# Reading a nanobody interface on a helix-hairpin-helix protein, one mutation at a time

The target is a helix-hairpin-helix protein from the Terrabacteria group, and the sequence used here may be just one of its domains. The site spans helices and loops, mixing small hydrophobic residues with a tryptophan, a histidine and charged side chains.

Target sequence: MVRCGEAAVRILVGMGEKELPRTSRPAESALRAVGVTDLVELAKWTRADLAALHGVGPKAIRILGEALSAAGLAFSGE

The binder is a nanobody of 122 residues, with this starting sequence: EVQLLESGGGEVQPGGSLRLSCAASGSTVDLYILSWYRQAPGKQREWVSTIKPSGGTNYAESVKGRFTISRDNAKNTLYLQMSSLRAEDTAVYYCARMGGYDVVDSERLAYWGQGTLVTVKP

Backbone model:
């Protein structure tokens, strides 16, 4: 699948489907600080663990959960 | 007040092992997200590993399979077991308690220790 540099990588997985959705600057900063940079890493977290991060509130968690579901993923333990 | 004190750093040969400790006070280690970071000379601080209240762990790709994060709730201490050390692991290592509801500054992401130096000889 991947055959040409950056463009081929985008085609392989549908990069928008693995990318984190936009939430808020605080939520984005908090997720980045703990190494959560895509939906695959996000799926390793429970909702409760995410709620323990300052800056990640109920709205952000809802948006993240919808993005996981759209990609065929879920929060850990769901 | 949350205070974190790292220890266990030192010099080691390539392929060697070290165990870092982070003694916490003013906060229990099992209620919060705890992380290790490192900063090599001339580089930005980078995330290494996280342990969550659930017990789940995550690692930076550069350390997967070589480093293990853990905690001892009775001793209120976070650990990082490092093995198969390489020269690129040379850095000051910091433990951090990630922010929670007790953070008064909305911009604060973590409480930090002072750091402990790990040197892997060339």
């Amino acid at each position: 699948m991947v055959r040409c540099g950056e463009a081929a990588v985008r085609i392989l997985v549908g990069m928008g489907e693995k990318e984190l959705p936009r939430t808020s600057r605080p939520a984005e900063s908090a997720l980045r600080a703990v190494g959560v940079t895509d939906l695959v890493e996000l799926a390793k977290w429970t909702r409760a663990d995410l709620a323990a991060l300052h800056g990640v509130g109920p709205k952000a968690i809802r948006i993240l959960g919808e993005a996981l579901s759209a990609a065929g993923l879920a929060f850990s333990g769901e | 007040e949350v205070q974190l004190l790292e220890s266990g750093g030192g010099e080691v040969q390539p392929g060697g092992s070290l165990r870092l400790s982070c003694a916490a006070s003013g906060s229990t280690v099992d209620l919060y997200i705890l992380s290790w970071y490192r900063q090599a000379p001339g580089k930005q601080r980078e995330w290494v590993s996280t342990i969550k209240p659930s017990g789940g762990t995550n690692y930076a790709e550069s350390v997967k399979g070589r480093f293990t994060i853990s905690r001892d709730n009775a001793k209120n201490t976070l650990y990082l077991q490092m093995s198969s050390l390489r020269a690129e692991d040379t850095a000051v290592y910091y433990c951090a308690r990630m922010g929670g509801y007790d953070v008064v500054d909305s911009e604060r992401l973590a409480y930090w220790g002072q750091g402990t130096l790990v040197t892997v000889k060339p």

Numbering runs sequentially along each chain and follows no antibody scheme. On the target, Ala33, Val34, Lys44, Asp49, Ala51 and Ala52 lie in helices, while Gly35, Trp45, Leu53 and His54 lie in loops. The nanobody meets this surface with its three variable loops, CDR1 to CDR3, and part of its framework.

All structures and outcomes here are computed rather than measured, with each effect inferred by comparing predicted interfaces. Every candidate adds a mutation to the reference, meaning the best design so far, and is ranked against it.

## Tyr101Ala

Replacing Tyr101 in CDR3 with alanine improves predicted binding, and this candidate becomes the reference. Neither residue keeps a consistent contact with the target, so the contacts do not explain the gain. The loop may simply settle more easily without the large ring.

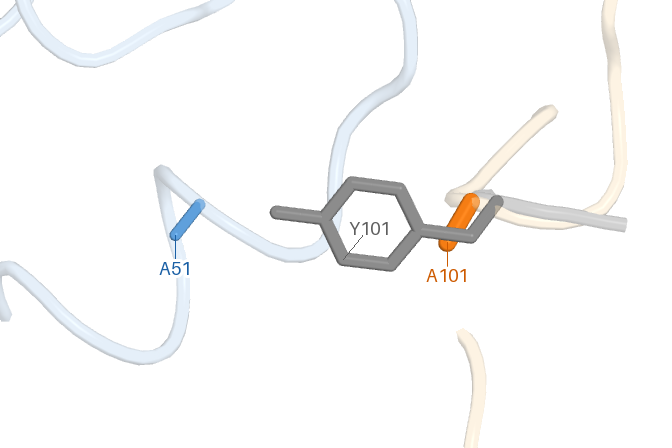
Tyr101Ala near target Ala51, with the old side chain in gray, the new one in orange and the target in blue. These views use one predicted model apiece and draw its polar contacts as dashes; the description keeps to bonds found in a majority of the models.

## Met98Glu

With glutamate in place of CDR3's Met98, the candidate ranks far worse. Methionine rests against target Val34, whereas the glutamate variant cannot be placed on the target with confidence. A likely reason is the cost of pushing a charge against a hydrophobic side chain.

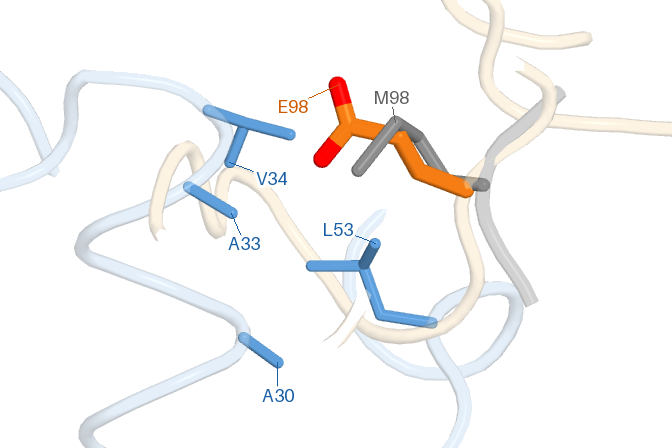
Met98Glu overlaid on the reference pose, with target Ala30, Ala33, Val34 and Leu53.

## Pro53Gly

Pro53Gly, in CDR2, sharply reduces predicted binding. The proline only grazes target Asp49 and Ala52, yet without it no reliable complex emerges. Such light contact hardly accounts for the loss, which suggests that the rigid ring holds CDR2 in a shape that flexible glycine cannot maintain.

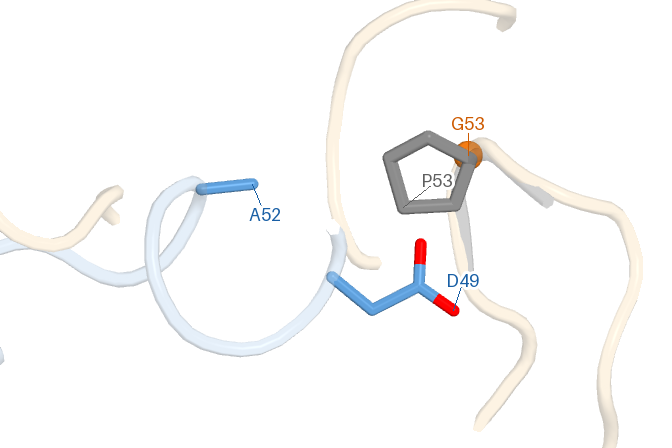
Pro53Gly overlaid on the reference pose, beside target Asp49 and Ala52.

## Val103Asp

The modelled interface improves when Val103 in CDR3 becomes aspartate, and the mutation is carried forward. Valine leans on target His54, while aspartate has no lasting contact of its own. Elsewhere, however, the backbone of binder Ala101 gains a hydrogen bond with that of target Ala52, and the backbone of binder Ser106 gains one to His54. The benefit seems to lie in how the whole loop sits.

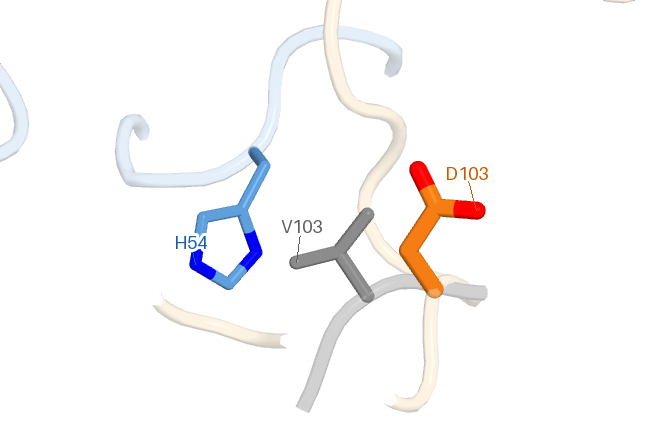
Val103Asp shown with target His54.

## Lys52Phe

Phenylalanine at CDR2's Lys52 ranks far worse. The lysine lies against target Trp45 and Asp49 and donates a hydrogen bond to the backbone of target Lys44. Phenylalanine keeps the packing and also reaches target Val34, as does binder Thr50, but it cannot make that bond. Binder Ile33 also loses touch with target Ala52. Extra hydrophobic contact appears to be a poor trade here.

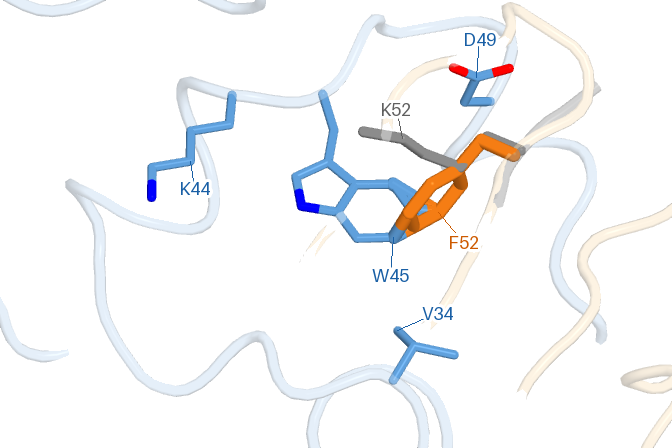
Lys52Phe among target Val34, Lys44, Trp45 and Asp49.

## Lys52Gly

Removing the same side chain with Lys52Gly makes the modelled interface deteriorate badly. Glycine merely brushes target Asp49, giving up both the Lys44 bond and the Trp45 packing, and binder Ala101 loses its bond to target Ala52. Binder Thr50 and Pro53 settle against target Val34 and Asp49 respectively, but apparently cannot replace lysine's reach and polar tip.

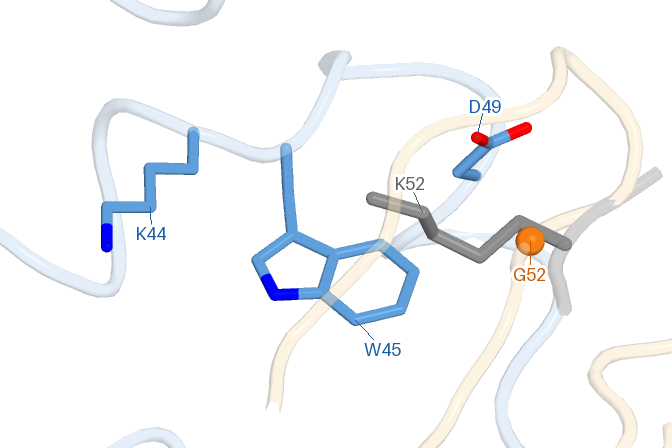
Lys52Gly with target Lys44, Trp45 and Asp49.

## Met98Ile

Predicted binding is greatly reduced by Met98Ile in CDR3. Where methionine sits snugly on target Val34, isoleucine makes only glancing contact with Val34 and Leu53. Taken with the glutamate result, this suggests that hydrophobicity is not enough, and that the position also needs the reach of a flexible, unbranched chain.

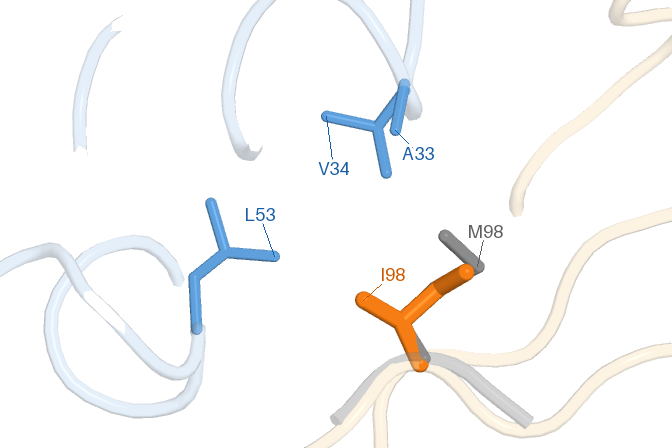
Met98Ile beside target Ala33, Val34 and Leu53.

## Thr50Phe

The candidate carrying Thr50Phe in CDR2 ranks far below the reference. Threonine fits against target Trp45, but with phenylalanine the prediction finds no convincing arrangement of the two proteins. Aromatic rings often pair well, though here there may be no room for a second one.

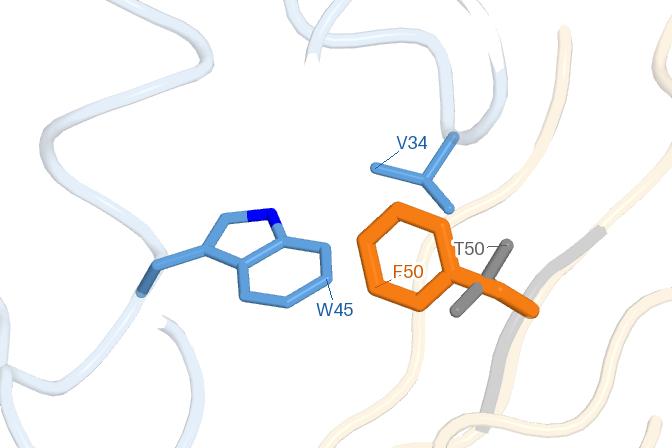
Thr50Phe overlaid on the reference pose, with target Val34 and Trp45.

## Asn58Ser

Shortening CDR2's Asn58 to serine strongly reduces predicted binding. Asparagine lightly touches target Lys44 and Trp45, while serine just reaches Val34. Over in CDR3, the backbone bond from Ala101 to target Ala52 disappears. The faint local contacts explain little, but that distant loss may reflect a shift in how the nanobody sits.

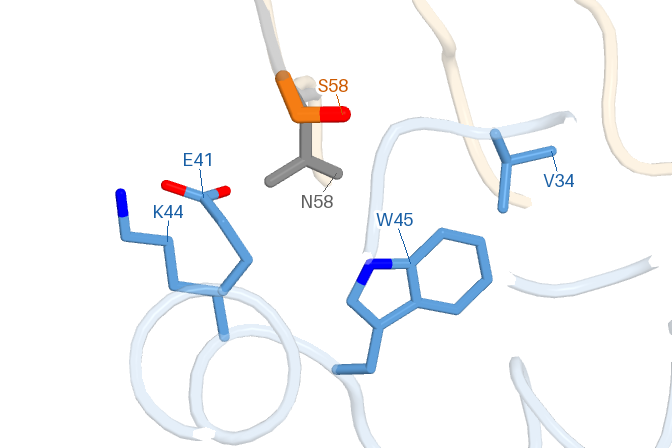
Asn58Ser with target Val34, Glu41, Lys44 and Trp45.

## Ser106Asn

Ser106Asn in CDR3 leaves predicted binding essentially unchanged, so the reference keeps its serine. The backbone hydrogen bond to target His54 gives way to a marginal contact with the same residue. That particular bond therefore looks dispensable.

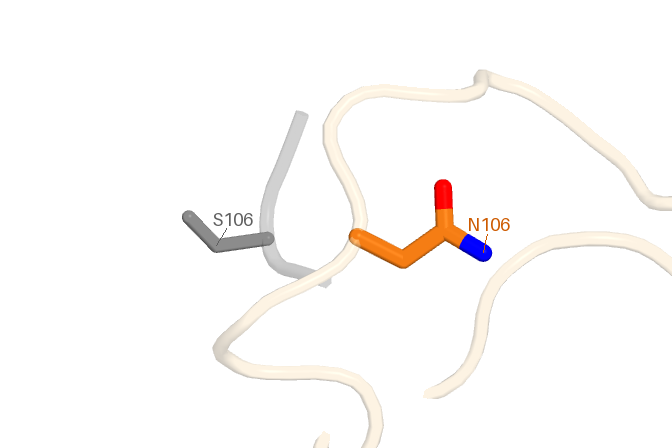
Ser106Asn with the reference binder overlaid on the new pose, and no target residue near enough to draw.

## Arg108Pro

Swapping Arg108 in CDR3 for proline ranks better and gives a new reference. Neither side chain holds a steady contact with the target, but target His54 changes partners, bonding to the backbone of binder Asp103 instead of Ser106. Proline restricts backbone motion, so it may favor a loop shape that suits this edge of the site.

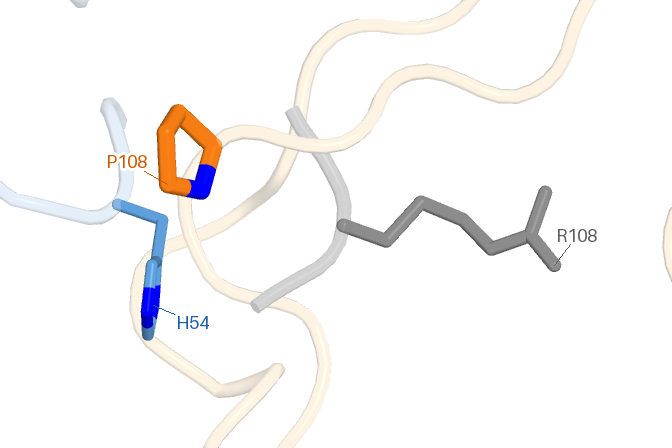
Arg108Pro and target His54, with the earlier binder overlaid on the new pose.

## Asn58Thr

With threonine at CDR2's Asn58, the candidate ranks about level with the reference, and asparagine stays. Light contacts with target Glu41, Lys44 and Trp45 are exchanged for firmer packing on Lys44. Threonine is closer to asparagine in size than serine is, which may be why it is tolerated.

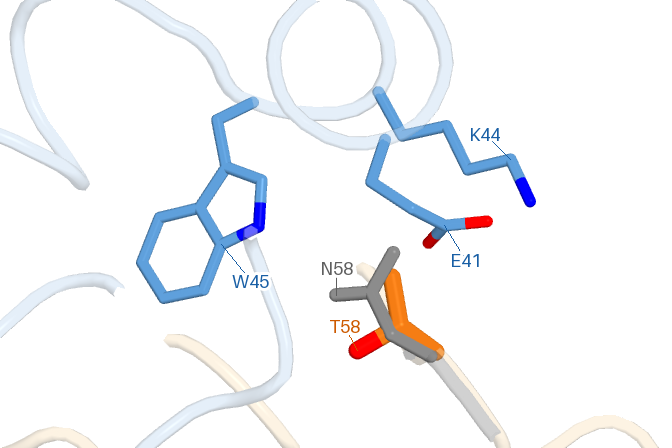
Asn58Thr beside target Glu41, Lys44 and Trp45.

## Gly100Arg

The modelled interface deteriorates when CDR3's Gly100 becomes arginine. The new residue keeps glycine's backbone hydrogen bond to target His54 and adds packing on Ala52. Its neighbors lose their backbone bonds, however: Ala101 to target Ala52, and Asp103 to target His54. Accommodating a large side chain probably disturbs the close fit of the loop.

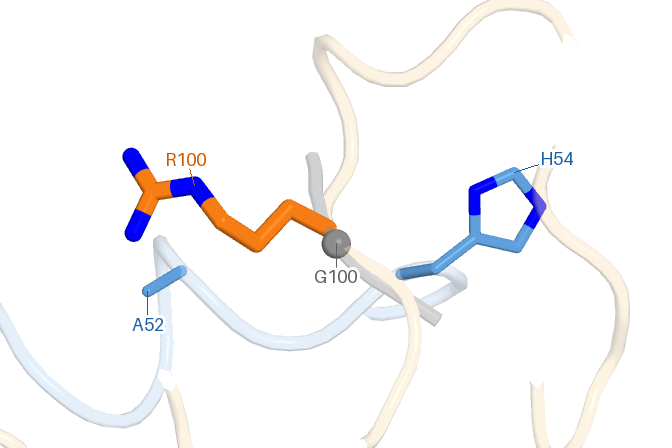
Gly100Arg with target Ala52 and His54.

## Pro108Glu

Changing Pro108 in CDR3 to glutamate reduces predicted binding, so proline remains. The position still has no regular contact with the target, yet binder Ala101 loses its backbone bond with target Ala52. Proline outranks both a positive and a negative residue here, which points to loop shape more than charge.

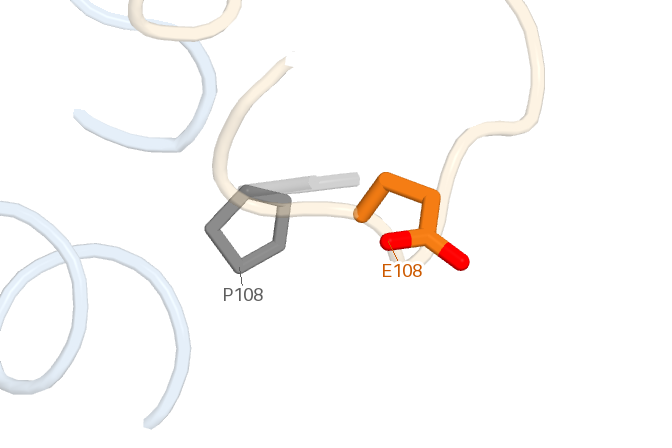
Pro108Glu with the reference binder overlaid on the new pose, and no target residue within drawing range.

## Leu31Gly

Leu31Gly, in CDR1, improves the modelled interface and joins the reference. Leucine has no stable contact with the target, and glycine only skims Ala52, but binder Asp103 now packs against target His54. The effect looks indirect, with less bulk or a freer backbone perhaps letting the loops sit closer.

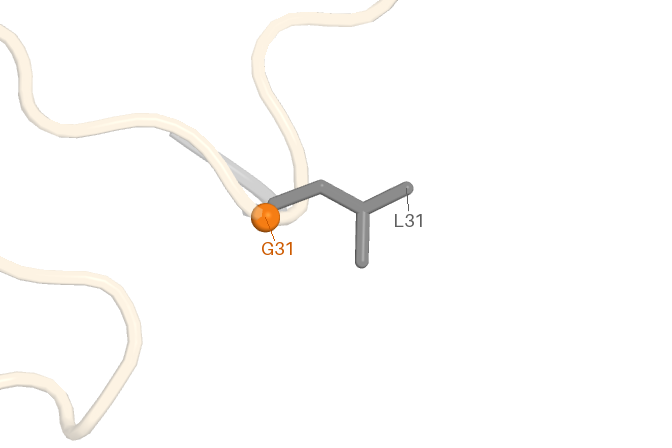
Leu31Gly, with no target residue close enough to be shown.

## Lys52Met

Methionine in place of Lys52 in CDR2 ranks worse. It preserves the packing on target Trp45 and Asp49 but lacks the hydrogen bond to the Lys44 backbone. New contacts do not make up the difference: binder Thr50 meets target Val34, Pro53 meets Asp49, and Asn58 bonds to Glu41. All three substitutions at this position lose the Lys44 bond, which suggests that lysine's amino group matters as well as its shape.

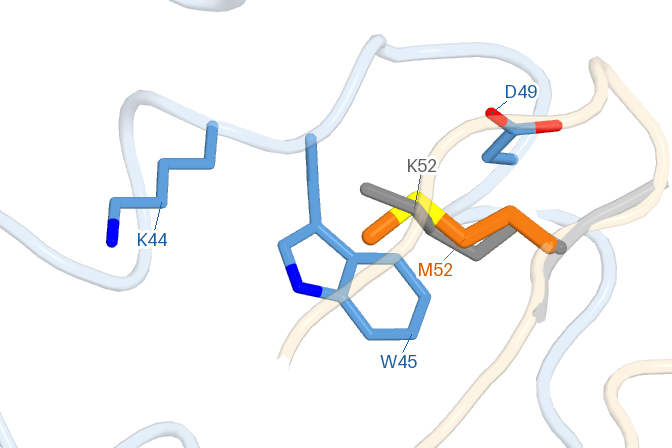
Lys52Met against target Lys44, Trp45 and Asp49.

## Thr50Asp

Putting aspartate at CDR2's Thr50 reduces predicted binding severely. Threonine rests on target Trp45, while the aspartate variant yields no trustworthy placement. Burying a carboxylate beside that ring is probably costly. Together with the phenylalanine result, this implies a preference for something small and uncharged.

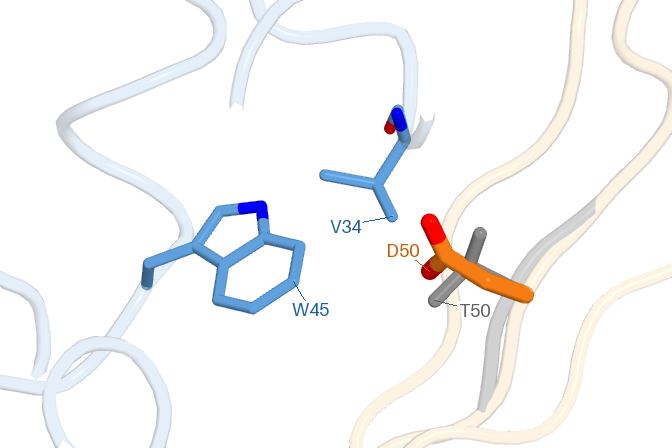
Thr50Asp overlaid on the reference pose, near target Val34 and Trp45.

## Ser54Glu

Ser54Glu in CDR2 makes the modelled interface deteriorate sharply. Serine hydrogen-bonds to target Asp49 through both its backbone and its hydroxyl. Glutamate still touches Asp49, but loses those bonds and brings one negative charge close to another. Repulsion and lost bonding plausibly outweigh a new contact between binder Thr50 and target Val34.

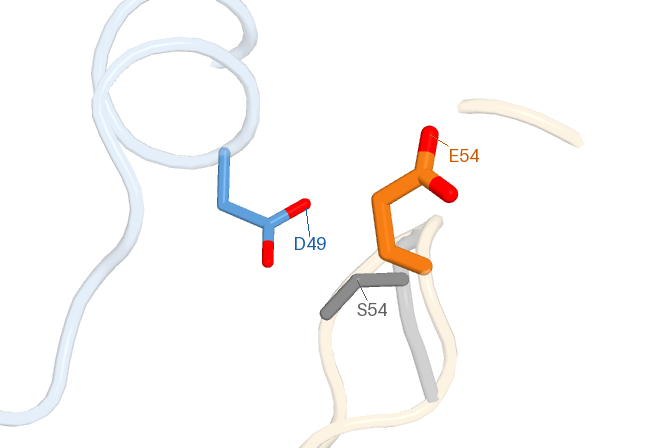
Ser54Glu next to target Asp49.

## Asn58Lys

Lysine at CDR2's Asn58 ranks far worse. Asparagine sits at the fringe of target Lys44 and Trp45, whereas the lysine variant has no dependable predicted complex to inspect. A long, positive side chain may crowd this spot or be repelled by Lys44.

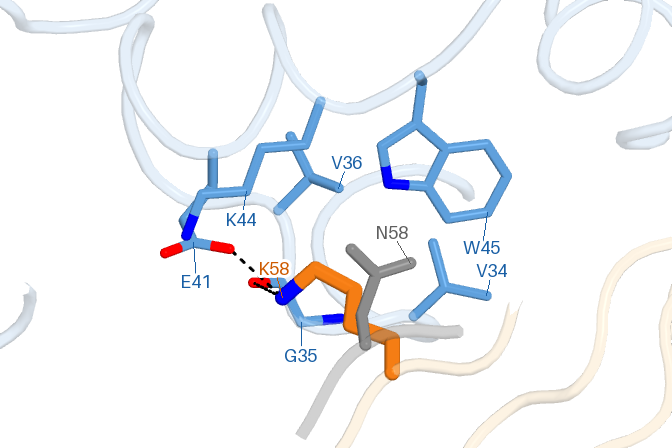
Asn58Lys overlaid on the reference pose, with target residues including Val34, Glu41, Lys44 and Trp45.

## Tyr101Ala + Val103Asp + Arg108Pro + Leu31Gly

The best design overall carries these four mutations. It ranks far better than the starting nanobody, and its interface is predicted with confidence.

Final sequence: EVQLLESGGGEVQPGGSLRLSCAASGSTVDGYILSWYRQAPGKQREWVSTIKPSGGTNYAESVKGRFTISRDNAKNTLYLQMSSLRAEDTAVYYCARMGGADDVDSEPLAYWGQGTLVTVKP

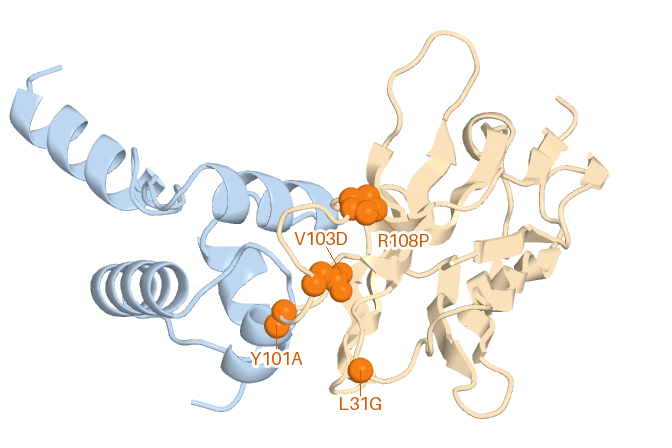
The whole final complex, with the target in pale blue, the binder in pale orange and the side chains that differ from the start as orange spheres.

## What this target wants from a binder

Around target Lys44, Trp45 and Asp49, the predictions favor a closely matched CDR2. That means a small, neutral threonine at binder position 50, a rigid proline at 53, and a serine at 54 to hydrogen-bond with Asp49. Position 52 is best served by lysine, which both packs on Trp45 and bonds to the Lys44 backbone. At 58, a medium-sized, neutral residue such as asparagine or threonine fits.

The hydrophobic surface at target Val34 favors the long, unbranched side chain of binder Met98. Binder Trp47 also covers Val34 and Gly35, Ile33 lies against Trp45, Ala52 and Leu53, and Tyr37 bonds to the Ala33 backbone. Those three binder positions are never varied, so their preferences remain untested.

At target Ala52 and His54, the predictions favor hydrogen bonds from the CDR3 backbone, supplied by Gly99, Gly100, Ala101 and Asp103. Small residues at 100 and 101, aspartate at 103, proline at 108 and glycine at CDR1 position 31 all appear to help that loop fit.

The predictions argue against a negative charge at binder positions 50, 54 or 98, added bulk at 50 or 100, isoleucine at 98, glycine at 53, and serine or lysine at 58. They also discourage trading hydrogen bonds for extra packing, an exchange that ranks worse at both positions 52 and 100.